# Reading a minibinder's interface with NATD1, swap by swap

The target is protein NATD1 from Acanthomorphata, possibly a single domain of it: FTYKCPLKYFPDSRLTVKHDRPNRRFTVSPGSEADCAVLLYRFTGEKEVDLISTYVPETFRGRGVAALLSRAAMEFLLEENLKAHISCWYIKKYIRDNPQQRYEQRVID

The starting design is a minibinder of 78 residues: NQNLIIKIKISIYYYIILTLARSGDISLARRYFRRMVRDINKDLKRAAEETGDDDAAIAAGGPYFYRATLRLAKLLQQ

Co-folded model of the target and the binder:
Amino acid sequence: FTYKCPLKYFPDSRLTVKHDRPNRRFTVSPGSEADCAVLLYRFTGEKEVDLISTYVPETFRGRGVAALLSRAAMEFLLEENLKAHISCWYIKKYIRDNPQQRYEQRVID
Amino acid sequence: NQNLIIKIKISIYYYIILTLARSGDISLARRYFRRMVRDINKDLKRAAEETGDDDAAIAAGGPYFYRATLRLAKLLQQ
Repeated sequence: FTYKCPLKYFPDSRLTVKHDRPNRRFTVSPGSEADCAVLLYRFTGEKEVDLISTYVPETFRGRGVAALLSRAAMEFLLEENLKAHISCWYIKKYIRDNPQQRYEQRVID
Repeated sequence: NQNLIIKIKISIYYYIILTLARSGDISLARRYFRRMVRDINKDLKRAAEETGDDDAAIAAGGPYFYRATLRLAKLLQQ
């Protein structure tokens, strides 16, 4: 079955990231029947997660949505005092391209 | 076609992991799941580096990788 976001009109300047805690993902809705942009994570321990994968539908290309999702995930680690394995290649790149000691301190191998 | 190769790889991993889980080999299924996650992300990273196009690399295994990981993670949490 395909995952569908709730139908909603979203102007580009007002893209918001929602944290779907029960499904362990961050989403950005396109405001239509198109798929959400999604970052998936899972808990690997009480204070430990793995940031697994990022999917950005074609409708969001070139709008910086993968970076928005990455930032939301890193802020979540800070807010919840979590450490993370970063399995997703894009999130690794995001951290490298936006070097902040507070983010890097959350990363474990 | 690199995108097609990655999608095929995800499908093969999905089948293997699902089969192992259904036969009761949960520990081995979890090991293959971790290997899938590492292997596919390595391939996607390589694609991004070779093309210089991050958006294309994110799309390469895009919905297939996300859907496979979501479904398998749920199955293996039992």

The site spans several target strands, which present V38, L40, R42, I52 and Y55. Beside them lie a helix bearing W89, Y90 and K93 and a loop bearing R61. The binder covers this mix of nonpolar and charged side chains mainly with its second and third helices.

All structures and outcomes here are computed predictions, untested by experiment. Each variant makes a single swap in the best design so far and is compared with it.

## Helix 3 and the area around target Y55

The first variant, R71→M in binder helix 3, leaves computed binding about where it was. Neither arginine nor methionine keeps a lasting contact with the target, so removing the charge appears to cost nothing. The starting design stays.

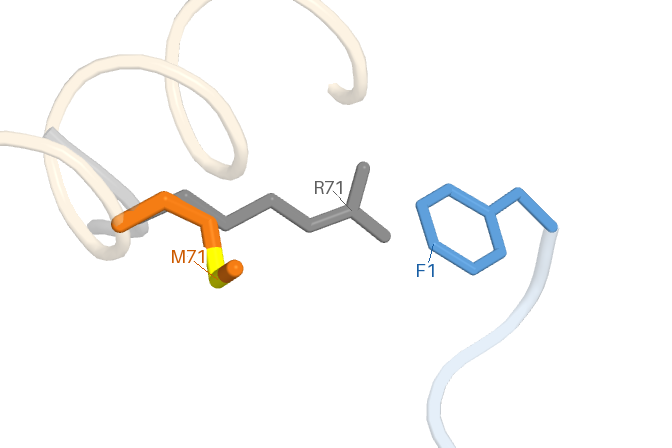
R71→M with target F1, showing the old side chain in gray, the new one in orange and the target residue in blue. Here and below, any dashes link polar atoms that lie close in one sampled model; the text follows the consensus of the predictions, so the two can differ.

R71→A also scores level with the starting design and is set aside. Alanine does not engage the target either, which suggests that side-chain length matters as little here as charge.

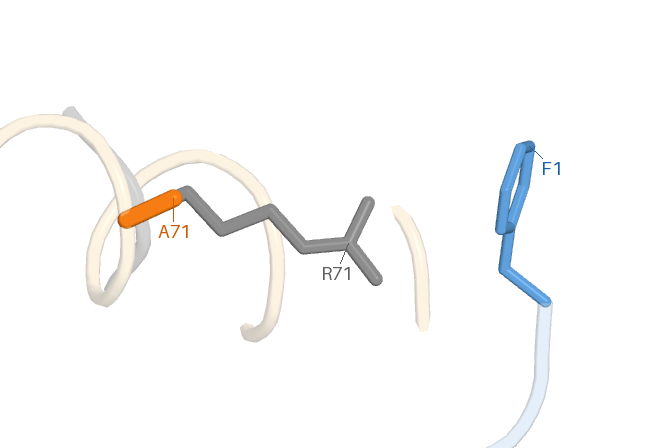
Binder swap R71→A, shown with target F1.

P63→E, earlier in the same helix, is predicted to improve binding. Proline rests against target Y55, and glutamate keeps that contact while adding a hydrogen bond to the tyrosine. Elsewhere, binder I58 gains contact with target T54, and binder A57 loses target W89.

The new bond may help, but so may simply removing proline, which lacks the backbone NH that a helix normally uses for hydrogen bonding. This variant cannot separate the two effects. E63 is carried forward.

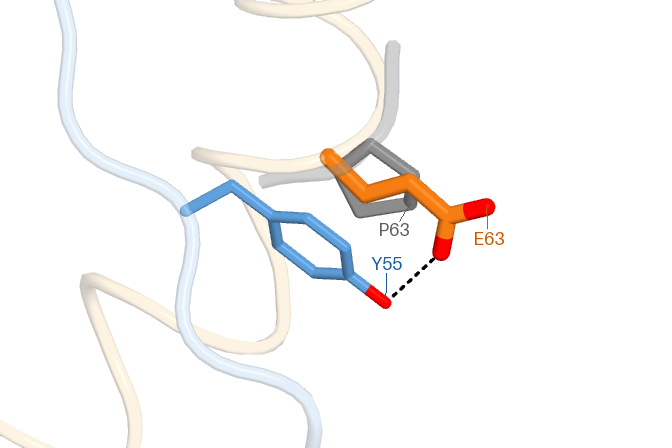
Binder swap P63→E beside target Y55.

## Helix 2 along target I52

With F33→Y in helix 2, predicted binding is essentially unchanged. Phenylalanine lies against target R42, whereas tyrosine only grazes R42 and I52. Binder R34 also ends up near the similarly charged R42, and binder I58 loses target T54. The added hydroxyl finds no evident partner, and F33 stays.

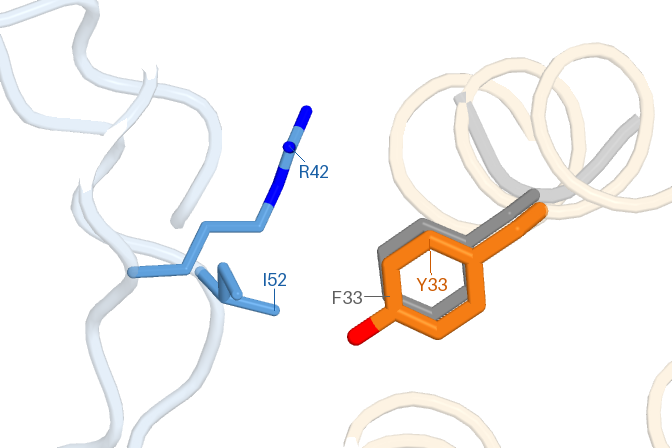
Binder swap F33→Y with target R42 and I52.

N41→I, further along helix 2, brings a large predicted loss. Asparagine hydrogen-bonds to the target backbone at I52, S87 and W89 while nestling against S87 and C88. With isoleucine, the binder cannot be placed reliably, so there are no new contacts to interpret.

The likely lesson is that the amide anchors the helix to separate stretches of target backbone. Isoleucine is similar in size, but its side chain can neither donate nor accept a hydrogen bond. N41 is retained.

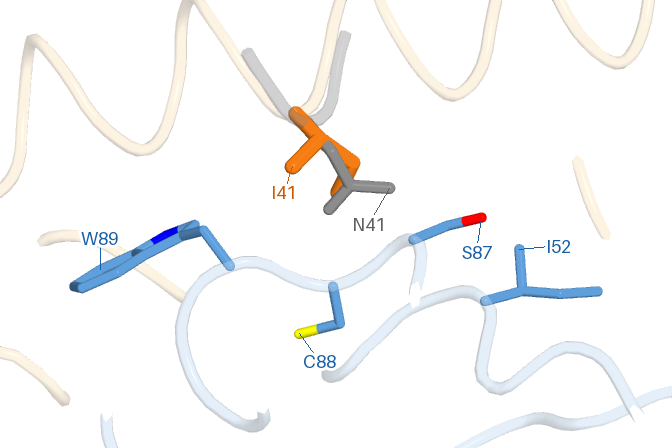
Binder swap N41→I with target I52, S87, C88 and W89.

## The first turns of helix 3

A59→W makes no real difference to computed binding. Alanine sits at the fringe of target Y55, V56, P57 and E58, and the much larger tryptophan still only brushes Y55, V56 and E58. Extra bulk seems to offer little when it does not settle against anything, and the swap is dropped.

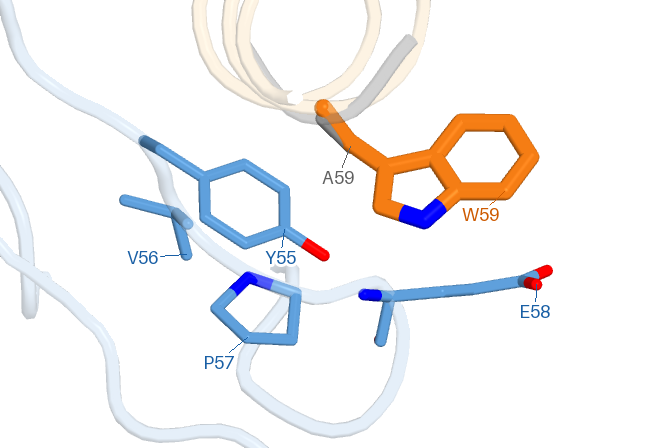
Binder swap A59→W alongside target Y55, V56, P57 and E58.

D54→M is predicted to impair binding. Aspartate lies against target W89, Y90 and K93 and forms a salt bridge with that lysine. Methionine still reaches W89 and K93, but the salt bridge and the Y90 contact disappear, as does the contact between binder I58 and target T54. Nonpolar contact apparently cannot replace the charge pair, so D54 remains.

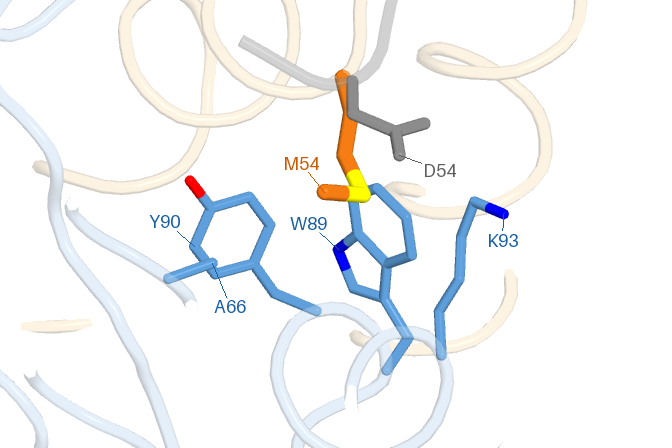
Binder swap D54→M with target A66, W89, Y90 and K93.

The E63→L variant scores about the same as the best design so far. Leucine leans on target Y55 without the hydrogen bond that glutamate makes. Since both do equally well, the earlier gain probably owes more to replacing proline with a helix-friendly residue than to that bond. The design keeps E63.

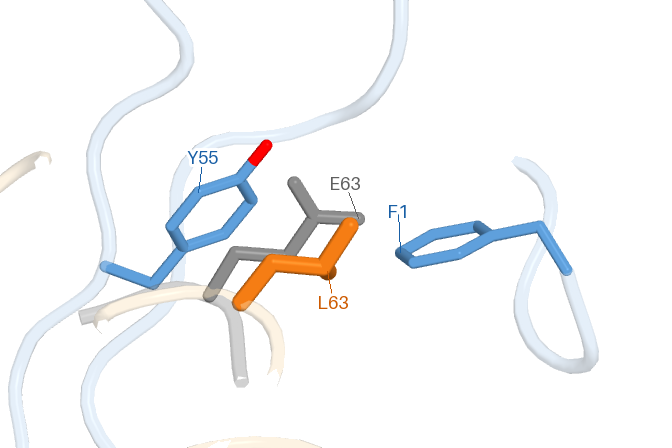
Binder swap E63→L with target F1 and Y55.

On swapping D55→P, computed binding goes down sharply. Aspartate touches target R61 and hydrogen-bonds to the backbone of target G62, while proline holds on to neither. Binder D54 takes over the salt bridge to R61 from binder D53, and binder A56 moves against that arginine.

The disturbance reaches helix 2, where N41 loses its bond to the backbone of target W89, L44 loses contact with W89, and R34 approaches target R42. Proline's rigid backbone may change how the binder sits as a whole. The swap is discarded.

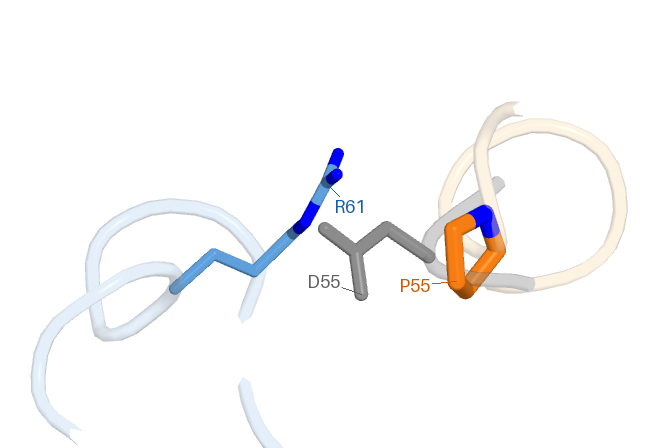
Binder swap D55→P near target R61, with the old binder superimposed on the new pose.

## Helix 2 opposite target R42

R30→E reverses a charge in helix 2 and yields a predicted gain. The arginine has no consistent partner on the target, but glutamate forms a salt bridge with target R42. Binder Q77 also picks up a hydrogen bond to target R24, although binder R34 now lies close to the positive R42.

Giving the target arginine an acidic partner is the most plausible source of the gain. E30 joins E63 in the best design so far.

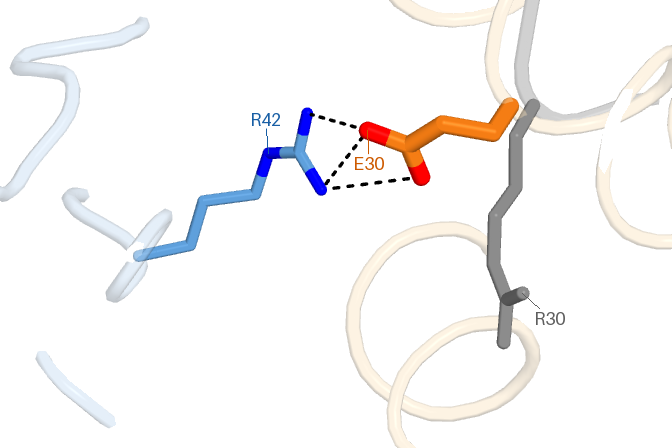
Binder swap R30→E opposite target R42.

## Between the target's strands and its W89 helix

G62→L, in binder helix 3, scores far below the best design so far. Glycine makes only glancing contact with target T54 and Y55. Leucine reaches target Y90, but binder L44, D55 and I58 lose their respective contacts with target W89, R61 and T54. The absence of a side chain probably lets the helix lie close, and leucine wedges it out of position. The glycine stays.

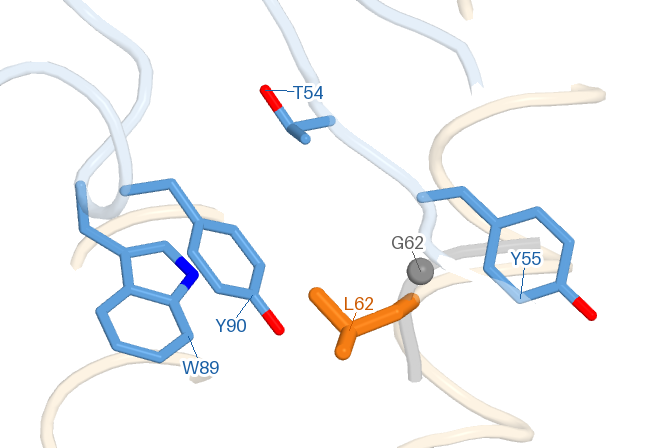
Binder swap G62→L among target T54, Y55, W89 and Y90.

With I58→L, a turn earlier in that helix, computed binding goes up. Both residues fit among target T54, V56, W89 and Y90. Leucine gives up target Y55, but its backbone now hydrogen-bonds to the backbone of V56. Nearby, binder D55 gains a salt bridge with target R61, while binder D54 fits less closely against target K93.

These side chains are isomers, so the difference is one of shape. Moving the branch away from the backbone may let the two main chains approach each other. L58 is carried forward.

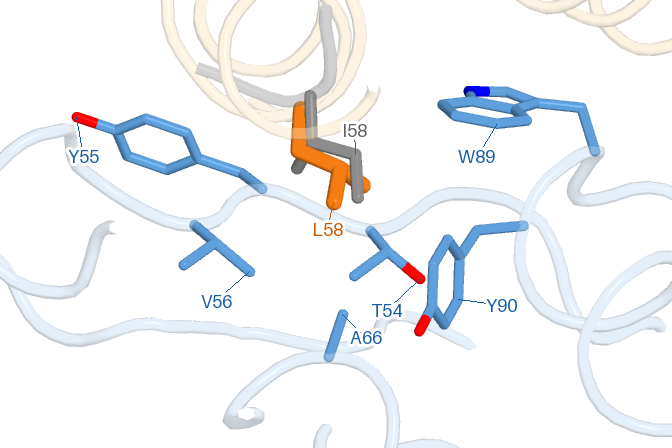
Binder swap I58→L with target T54, Y55, V56, A66, W89 and Y90.

V37→F, in helix 2, is predicted to destabilize the complex severely. Both side chains meet target I52, but a turn away, binder N41 loses its bond to the I52 backbone and its fit against target S87 and C88. New contacts from N41 to target W89, and from binder D54 to target Y90 and K93, do not compensate. The larger ring seems to displace the asparagine anchor, and V37 is kept.

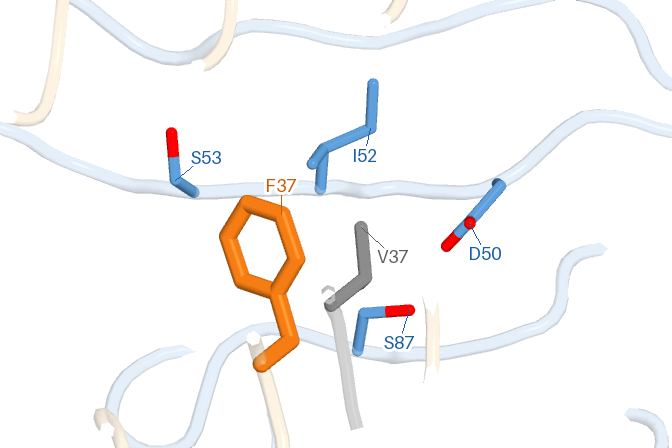
Binder swap V37→F with target D50, I52, S53 and S87.

## The two ends of helix 3

D55→Q has no appreciable effect on predicted binding. At this stage, aspartate rests against target R61 and forms a salt bridge with it. Glutamine keeps the contact and trades the charge pair for hydrogen bonds to the backbone of target V56 and P57. A negative charge therefore looks optional here, which fits the idea that proline's problem goes beyond lost charge. D55 stays.

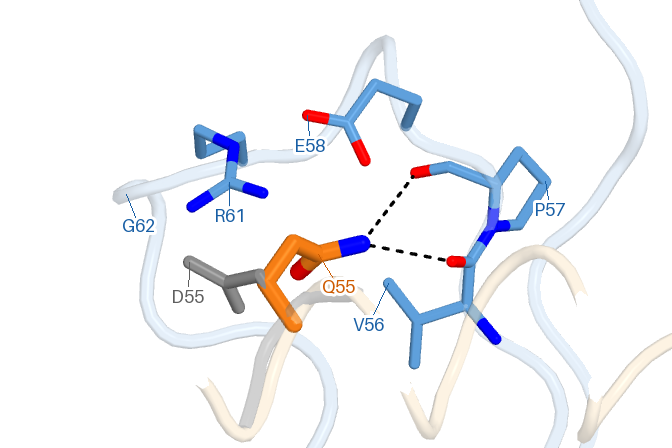
Binder swap D55→Q with target V56, P57, E58, R61 and G62.

Toward the other end of the helix, L70→Y scores on a par with the best design so far. Leucine contacts target L40. Tyrosine keeps that contact, extends to target N23 and R25, and hydrogen-bonds to N23. The contacts do not explain why this brings no gain, and the swap is not adopted.

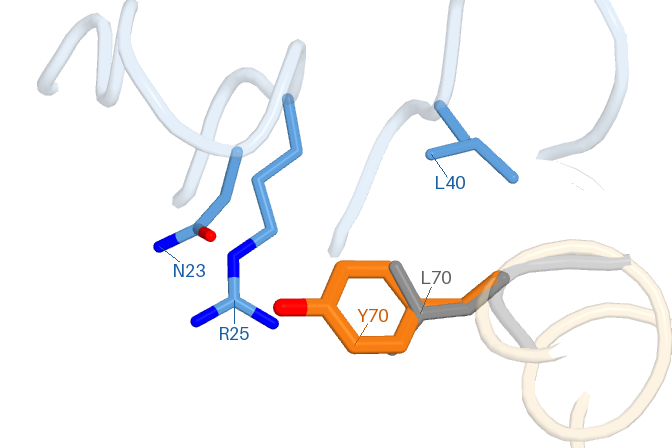
Binder swap L70→Y beside target N23, R25 and L40.

After A73→S, computed binding holds steady. Alanine skims target R42, and serine is only loosely near target L40, R42 and I52. Its hydroxyl makes no hydrogen bond across the interface, so there is little to gain from it, and A73 remains.

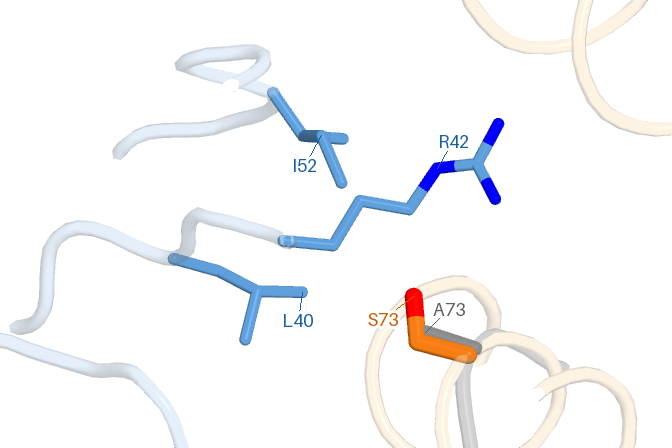
Binder swap A73→S with target L40, R42 and I52.

## The whole interface

The best design overall combines R30→E, I58→L and P63→E: NQNLIIKIKISIYYYIILTLARSGDISLAERYFRRMVRDINKDLKRAAEETGDDDAALAAGGEYFYRATLRLAKLLQQ

It scores far above the starting design, and its interface is predicted with confidence. In this model, binder E63 still lies against target Y55 but lacks the hydrogen bond and sits near the negative target D35, another reason to doubt that the bond explains its gain.

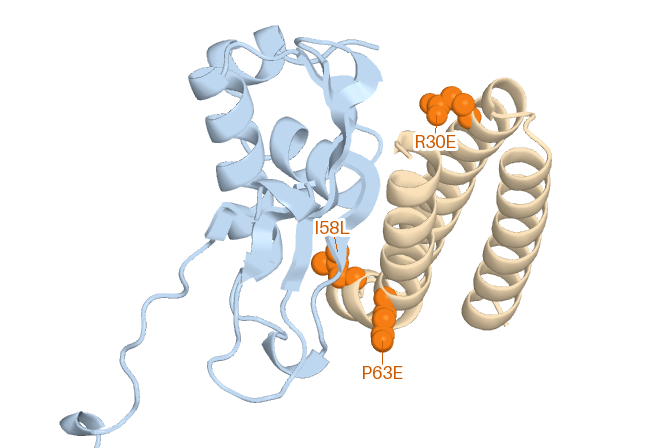
The final complex, with the target in pale blue, the binder in pale orange and the side chains changed by R30→E, I58→L and P63→E as orange spheres.

## What NATD1 wants from a binder

The predictions favor an asparagine at binder position 41 that bonds to the target backbone, with a compact valine at 37 against target I52. They prefer leucine to isoleucine at 58, among target V56, W89 and Y90, and glycine to leucine at 62. Acidic side chains suit binder positions 30 and 54, opposite target R42 and K93. Position 55 accepts aspartate or glutamine, and 63 accepts glutamate or leucine.

Binder L44, K45 and A48 against target W89, Y66 across the target strands, and the salt bridges from D53 and R67 to target R61 and D35 also support the modelled interface, though no variant tests them. The swaps tried at binder positions 33, 59, 70, 71 and 73 change little.

The predictions argue against proline at binder position 55 or 63, bulky side chains at 37 or 62, and nonpolar replacements at 41 or 54. Above all, they disfavor swaps that gain a local contact while unseating established ones.